Reading a minibinder's interface with a bacterial cupin

The starting design is a 65-residue helical minibinder that rests against loops and a short helical stretch of its target, a bacterial cupin type-2 domain-containing protein. All structures and binding effects described here are model predictions, not experimental findings.

Target sequence: MNVKFEHDPKVIAREGMMFKLEDGLEYPETKNVPGLPAGTGKRRMIACPPTGARLVGVHAGTLKPGEETVLHSHPLSEEVIVFVKGTGEITLGNKVHEFKPGYVLYAPPGVPHGKIRVTGNEEVLAIGTQAPADTRMYRIAGYDF

Starting binder: MAYLSREAVALGLRLQAKQLFGPDTPDFSEEAIQEMVDRFDEAVDAGNRDLDGILEKLLREFAAR

From the binder's first helix, L15 and Q16 lie against target P75, while Q19 hydrogen-bonds to target S73 and R136. Binder L4, L51 and L55 cover target L76 and P132 between them. Binder D50, D52 and E56, in and just before the third helix, face the target from D134 to R139. Every substitution below is in the binder, and each mutant is built on and compared with the best design so far, the incumbent.

What does L15→E do in the first helix?

Prediction: The mutant comes out ahead. Leucine touches target P75, P109 and G110, and glutamate keeps P75 and G110 while letting go of P109. No new bond explains the gain, though the site may simply be exposed enough to suit a polar side chain. E15 is carried forward.

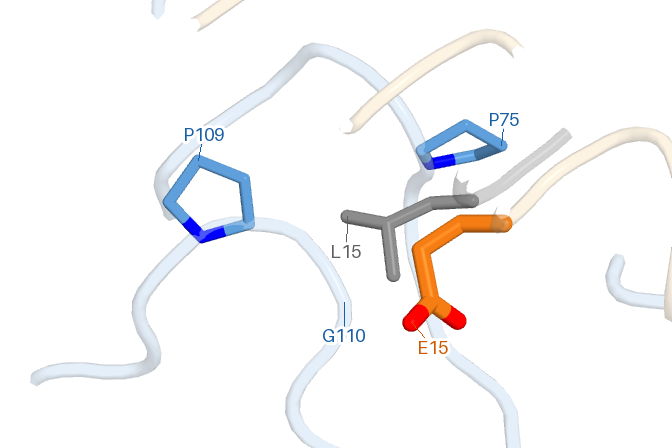
L15→E beside target P75, P109 and G110, with the old side chain gray, the new one orange and target residues blue. Throughout, dashed lines are the polar contacts of just the one model drawn; only those that persist from model to model count as bonds in the text.

How does D50→F fare in the loop before the third helix?

Prediction: Predicted affinity is much lower, and the binder cannot be placed reliably. Aspartate hydrogen-bonds to target T135 and forms a salt bridge with R139, beside F145. Phenylalanine can make neither bond, which probably outweighs any appeal of an aromatic neighbour.

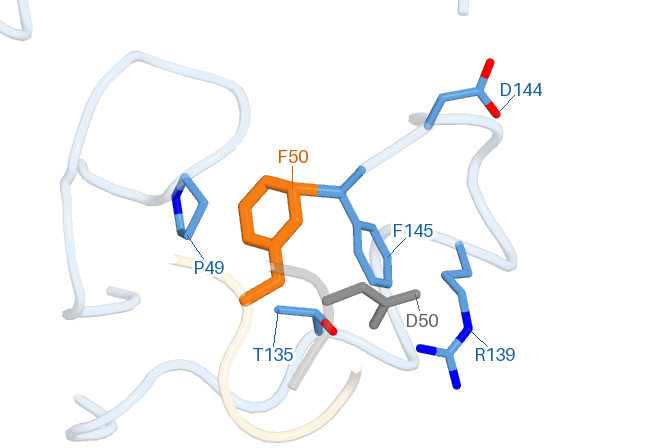
D50→F with target T135, R139 and F145.

Binder D52 sits close to the like-charged target D134. What follows from D52→I?

Prediction: The mutant falls far behind, with no dependable bound structure. Aspartate lies against target D134 and R136 and hydrogen-bonds to T135. Isoleucine removes the like charge, but its branched side chain offers no hydrogen bonds and may fit poorly at the start of a helix.

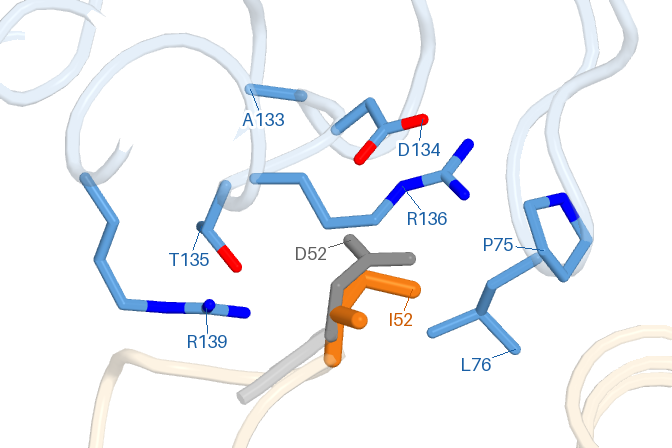
D52→I with target D134, T135 and R136.

What about L55→Y in the binder's third helix?

Prediction: The modelled interaction gets much weaker, and the binder's placement becomes uncertain. Leucine makes a hydrophobic contact with target L76. A plausible reading is that this space cannot take a bulky aromatic ring.

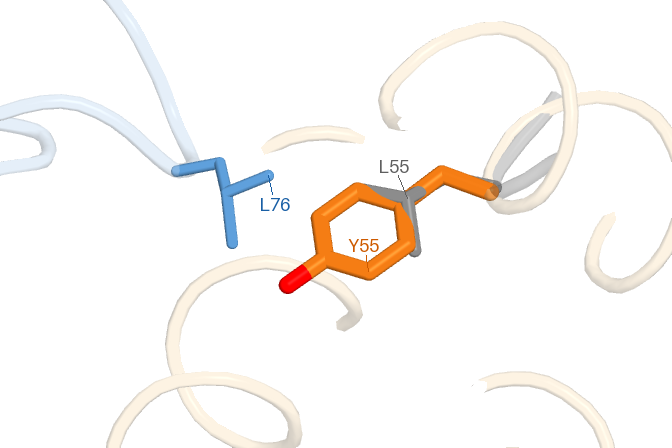
L55→Y next to target L76.

How does the first helix respond to Q19→M?

Prediction: Predicted affinity drops sharply. Glutamine hydrogen-bonds to target S73, including its backbone, and to R136. Methionine only rests against target P75 and R136, while binder L51 gains contact with target L76. These nonpolar contacts appear to be a poor exchange for the amide's bonds.

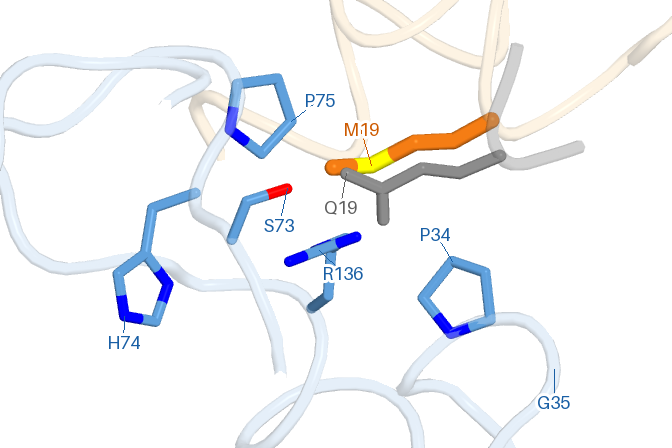
Q19→M among target S73, P75 and R136.

What happens when G12→A and Q16→E arrive together?

Prediction: The pair comes out behind. Alanine sits against target P75 and L76, which glycine only grazes, and position 16 keeps touching P75. Binder E15 also gains a hydrogen bond to target S73, and binder Q19 and L51 add contacts with target P75 and L76, respectively. The contacts do not explain the loss, and neither substitution can be singled out.

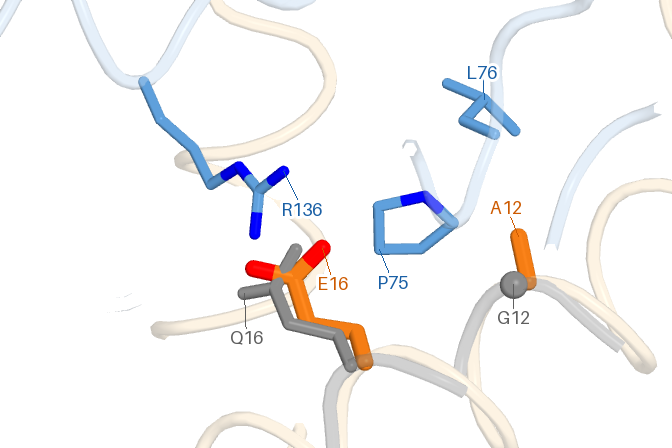
G12→A and Q16→E near target P75, L76 and R136.

Where do E15→V and E56→L leave the design?

Prediction: The modelled interaction gets weaker. Valine touches target P75 and G110 as glutamate does, but L56 merely brushes target R139, where E56 forms a salt bridge. Binder R49 gains a hydrogen bond to the backbone of target R54. The missing charge pair is a reasonable suspect, although valine may also contribute.

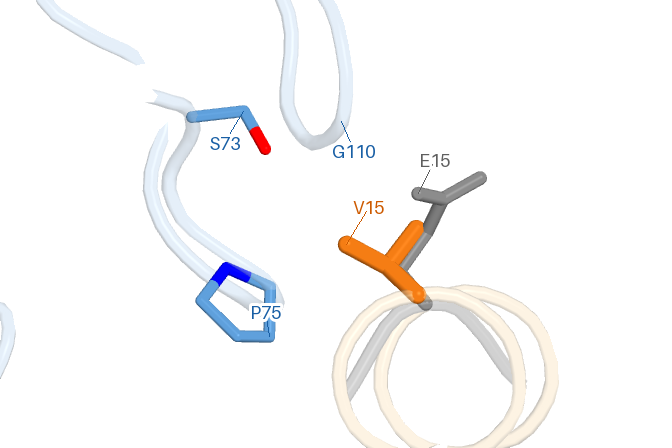
E15→V with target S73, P75 and G110.

What comes of D52→E, which lengthens the side chain and keeps its charge?

Prediction: Predicted affinity is lower. Glutamate retains the hydrogen bonds to target T135, the contacts with D134 and R136, and the like charge near D134. Unchanged contacts leave the result unexplained, but they show that a conservative substitution can still carry a cost.

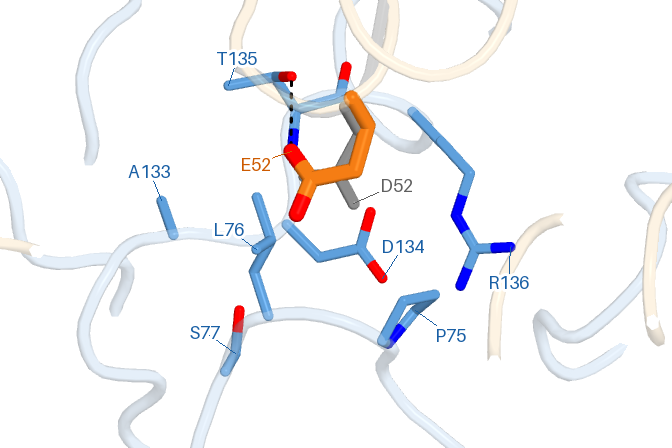
D52→E with target D134, T135 and R136.

How do G12→N and D50→L fare as a pair?

Prediction: They come out far behind, and no reliable complex emerges. Asparagine adds bulk where glycine skims target P75 and L76, and leucine cannot reproduce aspartate's bonds to target T135 and R139. The latter echoes D50→F, though the share of each substitution is unknown.

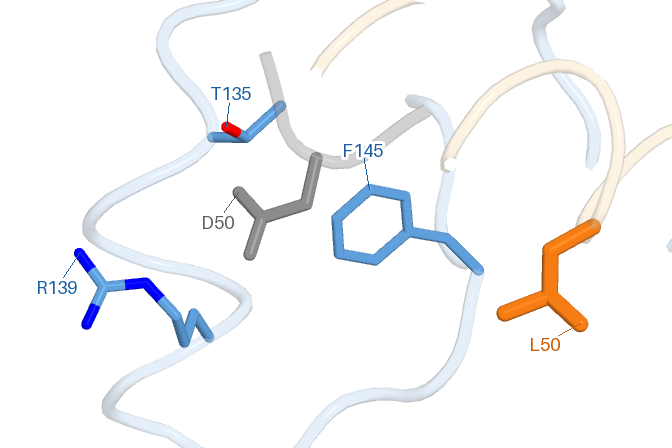
D50→L, laid onto the incumbent's pose, with target T135, R139 and F145.

What is the effect of Y3→I with E15→N?

Prediction: Predicted affinity is higher. Near the binder's N-terminus, isoleucine only brushes target L55, which tyrosine lies against. N15 gives up target G110 but stays on P75 and hydrogen-bonds to its backbone carbonyl, something an amide can do and a carboxylate cannot. Binder L11 and L51 gain contacts with target P109 and L76, respectively. The new bond may help, but the credit belongs to the pair, and both join the incumbent.

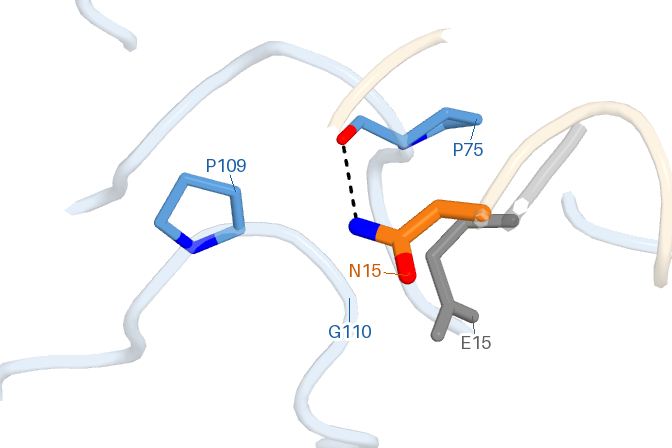
E15→N with target P75, P109 and G110.

What do D27→N and D52→Y do together?

Prediction: The modelled interaction gets stronger. Loop position 27 has no lasting target contact before or after. Y52 keeps its backbone hydrogen bond to target T135 and its contacts with D134 and R136, while the other T135 bonds and the like-charge pairing disappear. It also reaches target P75 and L76, and hydrogen-bonds to S77 and the backbones of L76 and S77.

A ring tipped with a hydroxyl could both fill this space and meet its polar groups, a combination that isoleucine and glutamate lack. That is an inference, since Y52 is not tested without N27. Both are kept.

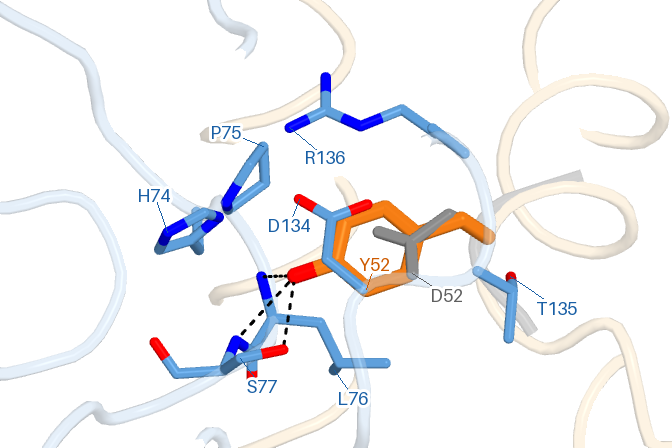
D52→Y with target P75, L76, S77, D134, T135 and R136.

How does the third helix take E56→P?

Prediction: The mutant comes out behind. The salt bridge to target R139 disappears and proline makes no steady contact in its place, although binder F40 now touches target L76. Proline may also strain the helix, but the lost charge pair is what this mutant shares with the one carrying E56→L.

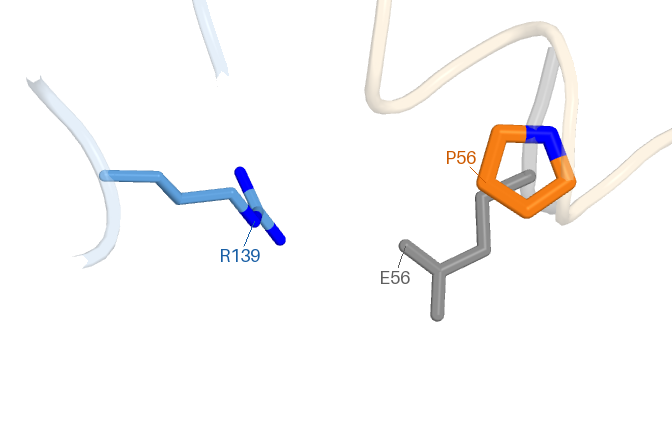
E56→P opposite target R139.

What does Q19→R change?

Prediction: Predicted affinity is far lower. Glutamine's hydrogen bonds to target S73 and R136 go, along with its contact with P75, and arginine brings a positive charge close to R136. Binder F40 gains contact with target L76. Repulsion may add to the damage, but the methionine result suggests that losing the bonds is costly in itself.

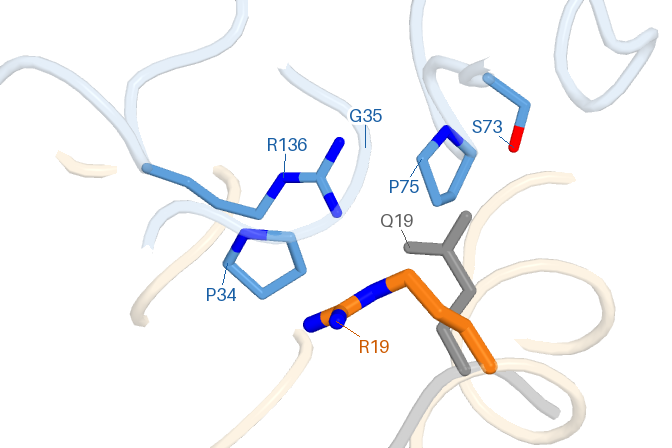
Q19→R with target S73, P75 and R136.

What results from combining Q16→R and D50→I?

Prediction: The modelled interaction weakens greatly, leaving the binding mode unresolved. Arginine replaces a neutral contact with target P75, and isoleucine removes the carboxylate that engages target T135 and R139. This fits the other hydrophobic replacements of D50, so it says little about R16 alone.

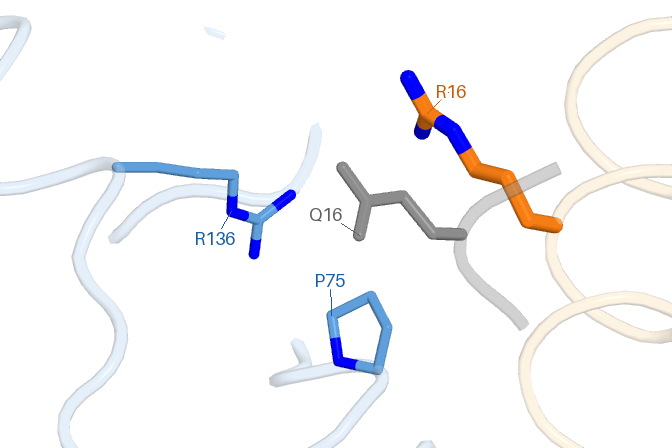
Q16→R, laid onto the incumbent's pose, near target P75 and R136.

How about I3→P with L11→I?

Prediction: Predicted affinity is essentially unchanged. Proline loses a faint contact with target L55, and I11 skims target P75 and P109 just as leucine does. Both positions seem peripheral, and the incumbent stays.

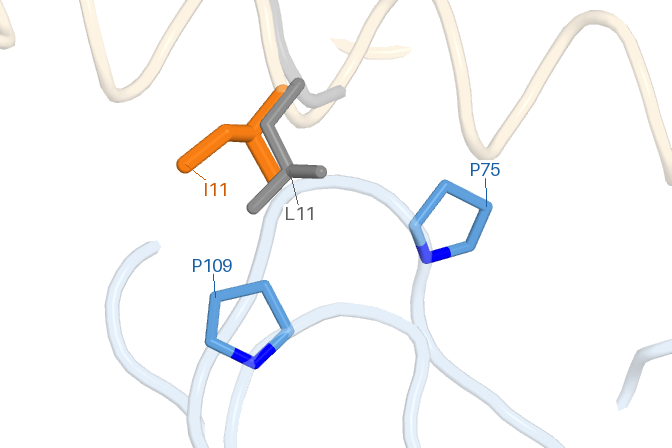
L11→I near target P75 and P109.

What happens with N15→K and L55→F?

Prediction: The mutant lands far behind. Lysine stays on target P75, touches G110 and trades the hydrogen bond to the P75 backbone for one to the P109 backbone. F55 still meets target L76, but binder L4 loses target P132. Together with L55→Y, this hints that a ring at binder position 55 disturbs the fit, though lysine's part cannot be separated.

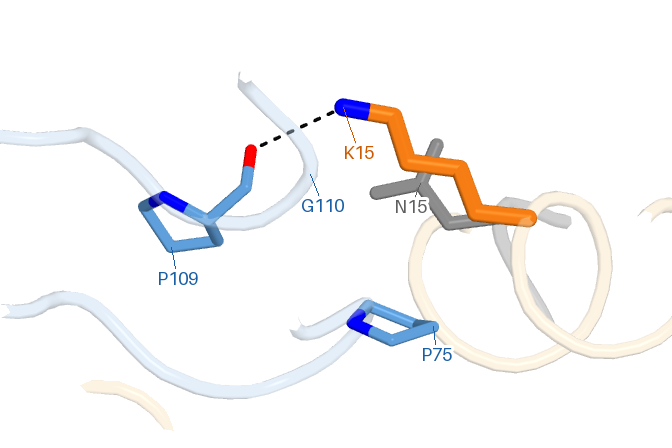
N15→K with target P75, P109 and G110.

The best design overall carries Y3→I, L15→N, D27→N and D52→Y relative to the start. Its predicted affinity is much higher than the starting design's, and its interface is modelled with confidence.

Final binder: MAILSREAVALGLRNQAKQLFGPDTPNFSEEAIQEMVDRFDEAVDAGNRDLYGILEKLLREFAAR

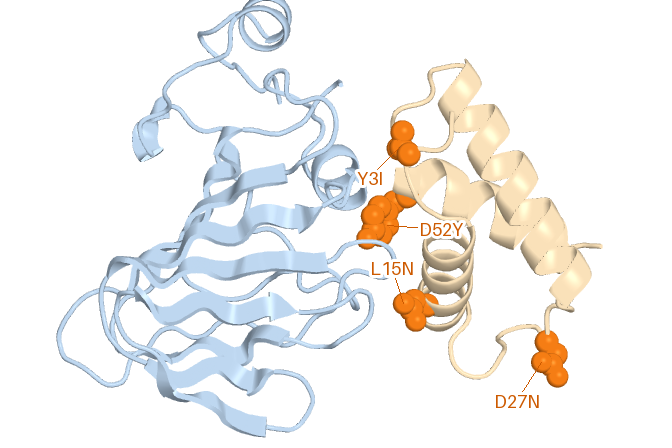
The whole final complex, with the target pale blue, the binder pale orange and the side chains that differ from the start as orange spheres.

Against this target, the predictions favor well-placed polar groups around a compact hydrophobic patch. In the binder's first helix, they favor glutamine at 19 for target S73 and R136, and a polar residue at 15, with asparagine reaching the P75 backbone. Acids at binder 50 and 56 pair with target R139, and D50 also bonds to T135. Leucines at binder 4, 51 and 55 cover target L76 and P132. Tyrosine at binder 52, seen only alongside N27, links the target's P75 to S77 loop with its D134 to R136 stretch.

The predictions disfavor hydrophobic replacements for binder D50, methionine or arginine at 19, isoleucine or glutamate at 52, aromatic rings at 55 and loss of the acid at 56. Binder positions 3 and 11 appear more forgiving. Extra contacts alone are a poor guide here, since several mutants gain them and still have lower predicted affinity.